The target is a DUF2293 domain-containing protein from Dothideomycetes: MQDYGIRTARRVRSEMLTVPKTDGQDPETERTQKREWNRSPLRQYFPRIPDAALERLLDICIDKGVTYNLSQSKIWNMRRLTSIVVAHVRHNYSDYDQLLRDKVDRFDARFRSAEQVWTTLRQWCPWDDSNEVLERCVRATLVRPEDRGADFDPMDIDEDSDDEGDPMDLS

The starting design is a 74-residue minibinder: SILLRDLIFLAYVFLGMSEADYRELRRSGRSVDSAIAFIRRWLRENGREDVLRAVNAVGNDAAAVMEVFRRHRQ

Structure prediction before any mutation:
């Protein structure tokens, strides 16, 4: 008996009986619905996020295939979305990309821009319990790969987004 | 407070604390005074006497201590 195959077989049978046609007919509507799924969690986590940044982050998340996942814990979702927000702020609300164009080492550039990034993020989320996830996500991006110890959790960073200057330009 | 969170974060970033030391600072630094006391102890234990003198000179003023960190960043 295939244990993951049982879940897979049930899902395959369900999908065979219900589906490819339904999803395929309206990819643009499906994309819009999935895009909007992240709006409420992002506003909850970042209650003072500027509307322009929120709209950009909704597009970034859906382009990355990231939507709030009801099969995962609240903390898992918070960390996943927060790591994307941190990368966005680093690229758009700090001099990080200019430092990279000036050939500053990537982790030195992260350290030099860290206060700018933190200050912006705290303005968007000025308080309370969600600051711990935020702080952890920012901190994790500052740790060089060779210094990552047992406490490092790869879920705290969006490595692909943090490596891009304009997200499309540097990776 | 917001100043406390900033103080602890900038200690990590600008003084170059290990993850273990940062985590202990966050756990034990529940006020500006206790966080700065921890930071002074850390600076002494890590041989950062120039930074320690500058922190002692400004006292327990979180904003002034953070400015010391900016001047002495790693």
């Amino acid at each position: 008996m295939q244990d993951y195959g049982i879940r897979t077989a049930r899902r395959v049978r369900s999908e065979m009986l219900t589906v490819p046609k339904t999803d395929g007919q309206d990819p643009e509507t499906e994309r819009t619905q999935k895009r909007e799924w992240n709006r409420s969690p992002l506003r909850q986590y970042f209650p003072r996020i500027p509307d322009a940044a929120l709209e950009r982050l909704l597009d970034i998340c859906i382009d990355k295939g990231v939507t709030y996942n009801l099969s995962q814990s609240k903390i898992w979702n918070m960390r996943r979305l927060t790591s994307i927000v941190v990368a966005h702020v680093r690229h758009n609300y700090s001099d990080y990309d200019q430092l990279l164009r000036d050939k500053v080492d990537r982790f030195d550039a992260r350290f030099r821009s860290a206060e700018q990034v933190w200050t912006t993020l705290r303005q968007w989320c000025p308080w309370d319990d969600s600051n711990e996830v935020l702080e952890r996500c920012v901190r994790a991006t500052l740790v060089r790969p060779e210094d990552r110890g047992a406490d490092f959790d790869p879920m705290d960073i969006d490595e692909d987004s943090d490596d891009e200057g304009d997200p499309m330009d540097l990776s | 407070s917001i100043l406390l969170r900033d103080l602890i974060f900038l200690a990590y970033v600008f003084l170059g604390m290990s993850e273990a030391d940062y985590r202990e600072l966050r756990r034990s630094g529940r006020s500006v005074d206790s966080a700065i006391a921890f930071i002074r102890r850390w600076l002494r234990e890590n041989g950062r006497e120039d930074v320690l003198r500058a922190v002692n000179a400004v006292g327990n003023d979180a904003a002034a201590v953070m400015e010391v960190f900016r001047r002495h960043r790693q």

The site is largely helical, with hydrophobic Phe111, Trp118 and Val138 among charged Glu115, Arg122, Glu135 and Arg139. Throughout, residues numbered above 100 are the target's and the rest are the binder's. Every structure and binding outcome here comes from computation, not measurement.

## Mutant 1

Arginine stands in place of Asp6, aspartate in place of Glu19 and glutamate in place of Arg70. The originals form salt bridges with Arg122, Arg139 and Glu115 respectively, and Asp6 hydrogen-bonds to Trp118. True or false: binding changes very little from the start?

Result: False; predicted binding deteriorates sharply, and no reliable pose emerges. The two charge reversals probably turn attraction into repulsion. The starting sequence remains the working design.

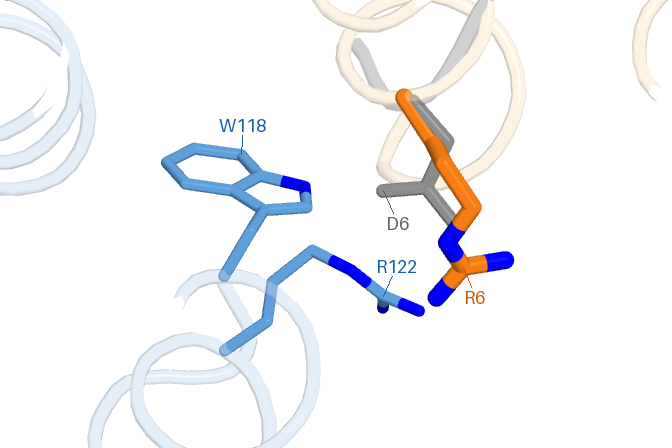
Arginine in place of Asp6, overlaid on the earlier pose near Trp118 and Arg122, with the old side chain gray, the new orange and the target's residues blue. Here and below, any dashes link polar atoms that lie close in one sampled model; the text counts only contacts that most of the models share.

## Mutant 2

Ile2, Leu10 and Tyr12 rest against Arg122, Glu115 and Arg139 respectively. Do valine, lysine and phenylalanine in their places make the association less stable?

Result: Yes, it is predicted to be less stable. The binder's placement is uncertain, so contacts cannot explain the loss.

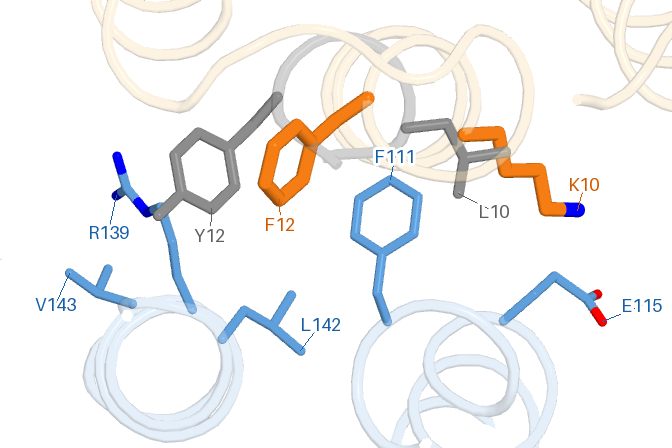
Phenylalanine in place of Tyr12 and lysine in place of Leu10, with Glu115 and Arg139.

## Mutant 3

Phe9 lies against Trp118 and Val138, while Tyr12 and Glu19 meet Arg139. How do leucine in place of Phe9, methionine in place of Tyr12 and isoleucine in place of Glu19 affect the bound state?

Result: The modelled bound state is greatly destabilised, with no dependable pose. Losing two aromatic rings may cost packing surface.

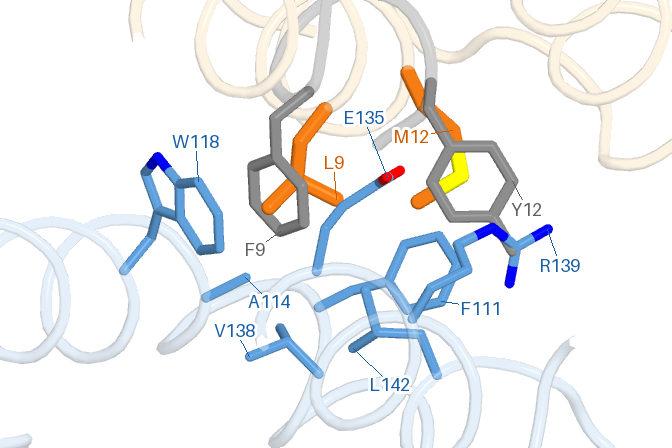
Leucine in place of Phe9 and methionine in place of Tyr12, with Trp118, Val138 and Arg139.

## Mutant 4

Asp6 engages Trp118 and Arg122; Tyr22 hydrogen-bonds to Glu135 and touches Arg139. Any binding penalty from arginine in place of Asp6 and methionine in place of Tyr22?

Result: Yes, a large predicted penalty. No clear pose is found, but arginine could repel Arg122, and methionine lacks tyrosine's hydroxyl.

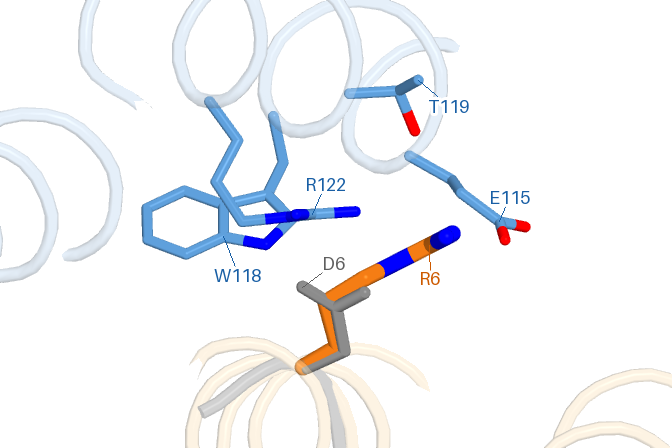
Arginine in place of Asp6, overlaid on the earlier pose beside Trp118 and Arg122.

## Mutant 5

Phe9 covers Trp118 and Val138, and Val13 touches Phe111. With tyrosine in place of Phe9 and glutamine in place of Val13, is affinity likely to rise or fall?

Result: It is expected to fall steeply. The geometry is unresolved, though both mutations plausibly push polar groups into hydrophobic contacts.

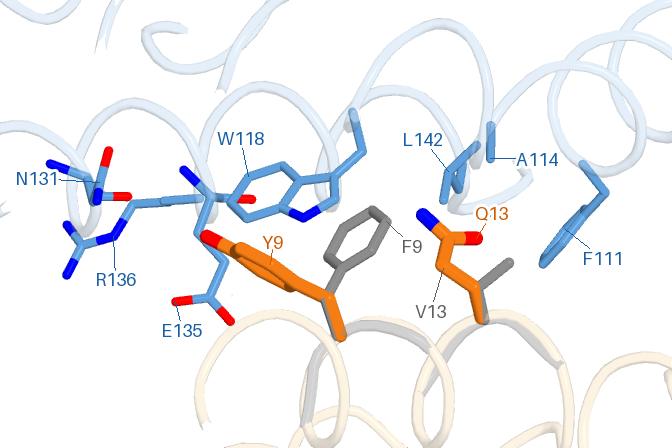
Tyrosine in place of Phe9 and glutamine in place of Val13, overlaid on the earlier pose with Phe111 and Trp118.

## Mutant 6

In the binder's first helix, Tyr12 leans on Arg139 and Phe14 on Glu115. True or false: phenylalanine in place of Tyr12 and proline in place of Phe14 change binding very little?

Result: False; computed binding deteriorates, leaving the pose in doubt. Proline may distort the helix, though the lost hydroxyl could also matter.

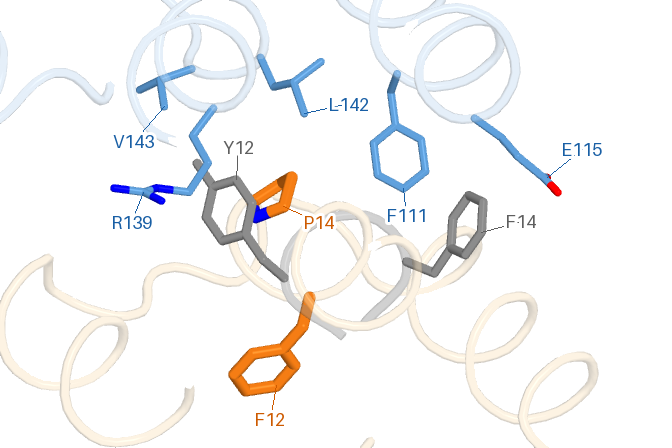
Phenylalanine in place of Tyr12 and proline in place of Phe14, with Glu115 and Arg139.

## Mutant 7

Ile2, in a loop, touches Arg122, and Phe14 touches Glu115. Do glutamate in place of Ile2 and asparagine in place of Phe14 make the association less stable?

Result: No, the predicted association becomes more stable, and both mutations enter the working design. Glu2 makes a backbone hydrogen bond with Arg122, and Asn14 hydrogen-bonds to Glu115. Arg73 gains a salt bridge to Glu115, while Asp6 loses its packing against Arg122 but keeps their bridge. Polar partners seem to suit these charged residues, although neither mutation is tested alone.

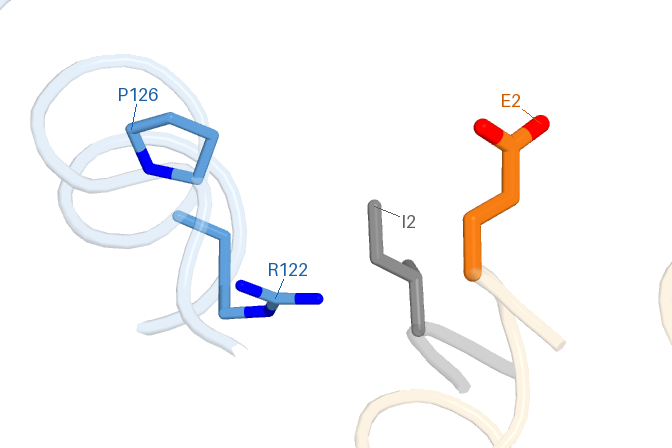
Glutamate in place of Ile2, with Arg122 and Pro126.

## Mutant 8

Glu19 pairs with Arg139 and Arg70 with Glu115; loop residue Gly29 has no lasting target contact. How do aspartate in place of Glu19, alanine in place of Gly29 and isoleucine in place of Arg70 affect the bound state?

Result: It is strongly destabilised in the prediction, without a trustworthy pose. Isoleucine cannot form a salt bridge, and the shorter aspartate may reach Arg139 poorly.

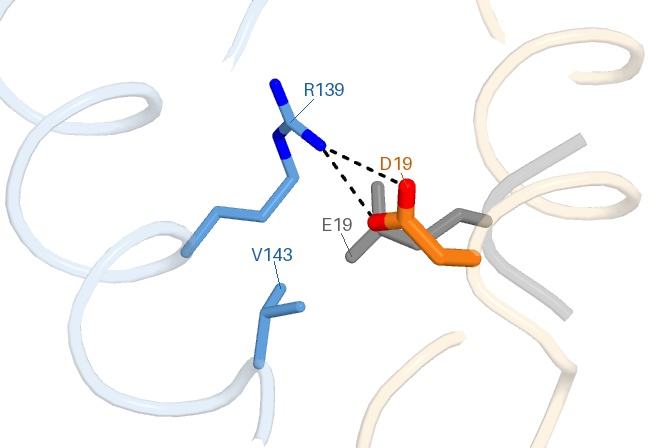
Aspartate in place of Glu19, with Arg139 and Val143.

## Mutant 9

Phe9 contacts Trp118 and Val138, Arg23 pairs with Asp151 near Arg139, and Arg70 pairs with Glu115. Any penalty from isoleucine, phenylalanine and glutamine in their respective places?

Result: Yes, a penalty is predicted. The binder sits differently: Ile9 meets Phe111 and Leu142, Phe23 meets Ala114, Glu115 and Trp118, and Gln70 grazes Asp147. These contacts apparently fail to repay those lost.

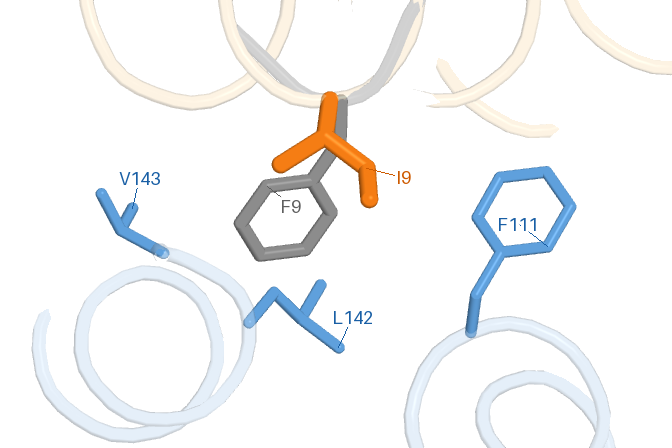
Isoleucine in place of Phe9, near Phe111 and Leu142, with the old binder overlaid on the new pose.

## Mutant 10

Neither Glu24 nor Asp50 consistently touches the target. Is affinity likely to rise or fall with arginine in place of Glu24 and glutamate in place of Asp50?

Result: Likely neither; predicted affinity holds. The replacements also stay clear of the target, which probably explains it. Neither is kept.

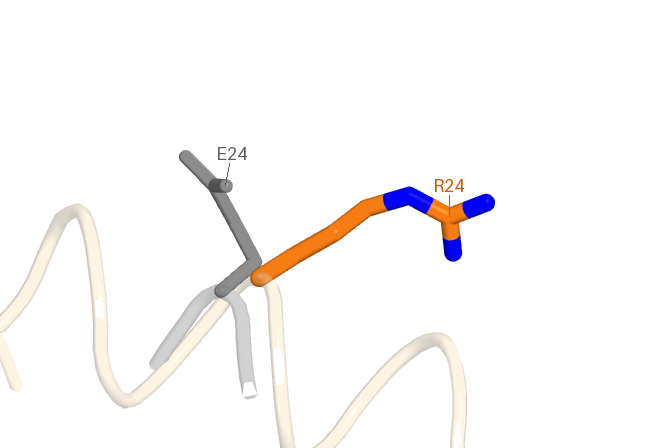
Arginine in place of Glu24, with no target residue close enough to draw.

## Mutant 11

Glu19 lies along Arg139 in a salt bridge; Ser28 and Asn56 are off the interface. True or false: leucine, alanine and arginine in their respective places change binding very little?

Result: False; predicted binding improves greatly, and all three join the working design. Leu19 nestles against Arg139 and Val143, and Arg26 gains a salt bridge to Glu132. Ala28 and Arg56 make no regular target contact, so hydrophobic packing at position 19 is the likeliest cause, though it is not isolated.

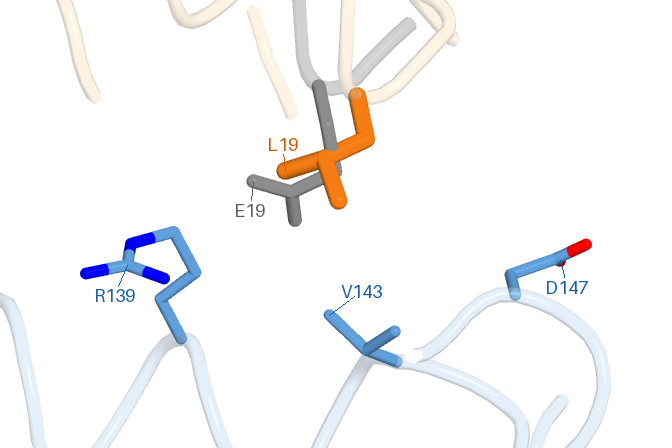
Leucine in place of Glu19, with Arg139, Val143 and Asp147.

## Mutant 12

Arg5 now pairs with Glu132, and Arg23 with Asp151, close to the positive Arg139. Do glycine in place of Arg5 and asparagine in place of Arg23 make the association less stable?

Result: No, computed stability is about the same, and the working design stands. Gly5 only brushes Trp118, Asn23 disengages, and Arg26 loses Glu132 and nears Arg139. The lost bridges may contribute little, or relief of Arg23's repulsion may offset them.

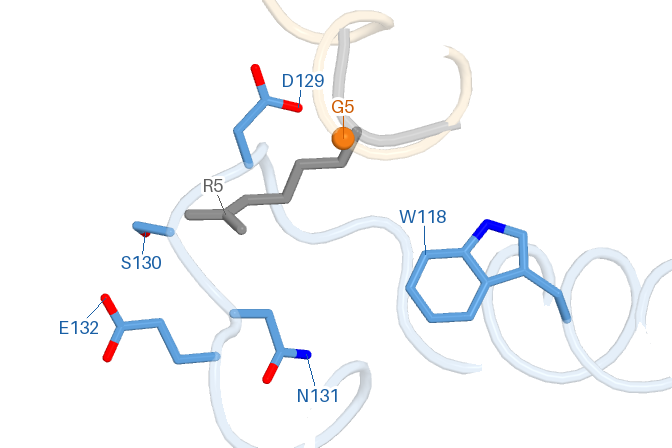
Glycine in place of Arg5, with Trp118 and Glu132.

## Mutant 13

Arg5 pairs with Glu132, Leu10 touches Glu115, and Val13 fits against Phe111 and Ala114. How do methionine, phenylalanine and alanine in their respective places affect the bound state?

Result: The modelled bound state is destabilised. Met5 meets Trp118 and Glu135, and Phe10 still touches Glu115, but Ala13 scarcely reaches its partners. That thinner packing may explain the loss.

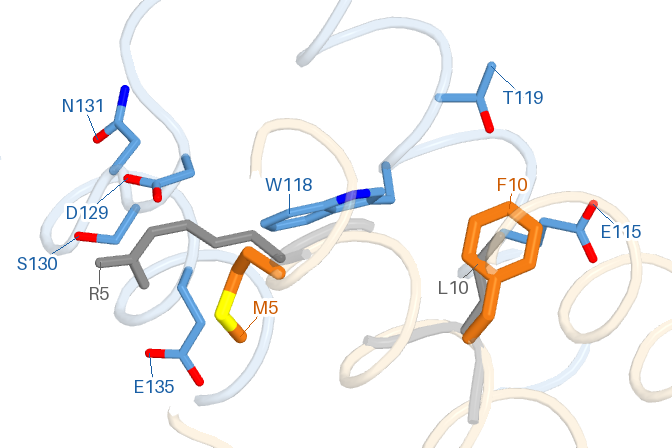
Methionine in place of Arg5 and phenylalanine in place of Leu10, with Glu115, Trp118 and Glu135.

## Mutant 14

Asp6 holds Trp118 and Arg122, Tyr12 now touches Phe111, and Leu19 contacts Arg139 and Val143. Any penalty from arginine, glutamine and aspartate in their respective places?

Result: Yes, a heavy predicted penalty, with no settled pose. Repulsion from Arg122 and lost hydrophobic packing could both contribute.

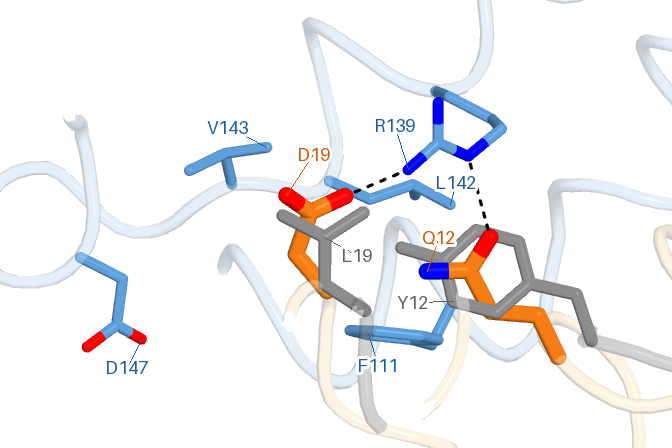
Glutamine in place of Tyr12 and aspartate in place of Leu19, with Phe111, Arg139 and Val143.

## Mutant 15

Leu19 rests on Arg139 and Val143, while Val51 is off the interface. Is affinity likely to rise or fall with isoleucine in place of Leu19 and alanine in place of Val51?

Result: It is expected to rise, and both mutations are kept. Ile19 has the same partners, Ala51 stays off the interface, and Arg26 loses its bridge to Glu132, so the contacts do not explain the gain.

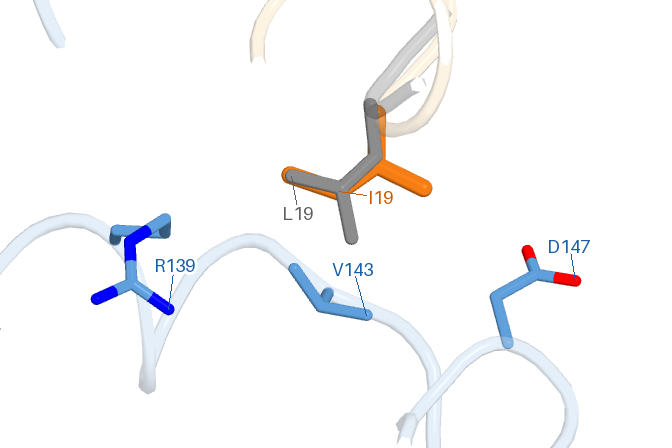
Isoleucine in place of Leu19, with Arg139, Val143 and Asp147.

## What does this target want from a binder?

The best design, mutant 15, is predicted to bind far better than the start: SELLRDLIFLAYVNLGMSIADYRELRRAGRSVDSAIAFIRRWLRENGREDALRAVRAVGNDAAAVMEVFRRHRQ

It carries Glu2, Asn14, Ile19, Ala28, Ala51 and Arg56.

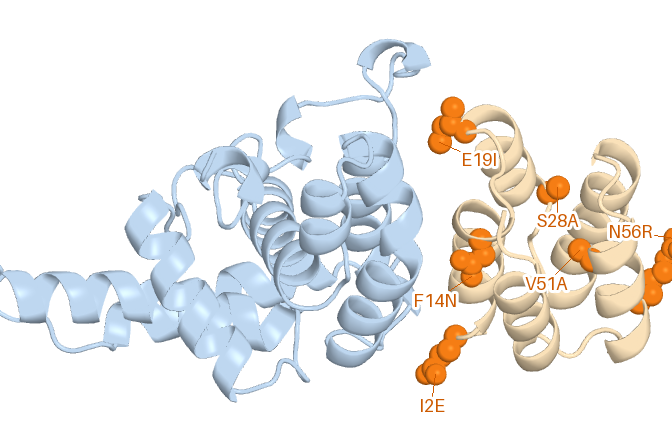
The final complex, with the target pale blue, the binder pale orange and side chains that differ from the start as orange spheres.

The predictions favor a first helix that lays hydrophobic Phe9, Tyr12 and Val13 across Phe111, Ala114, Trp118 and Val138. Around them they favor polar partners: Asp6 for Trp118 and Arg122, Glu2 beside Arg122, Tyr22 for Glu135, and Asn14, Arg70 and Arg73 for Glu115. At position 19 they favor leucine or isoleucine against Arg139 and Val143, although isoleucine does not rescue a mutant lacking Phe9 and Tyr12. Arg5 and Arg23 appear more dispensable.

They disfavor designs with arginine at position 6, aspartate at 19, proline at 14, a smaller or polar side chain at 13, or replacements for Phe9, Tyr12 or Arg70. Because every mutant combines mutations, each of these preferences remains an inference.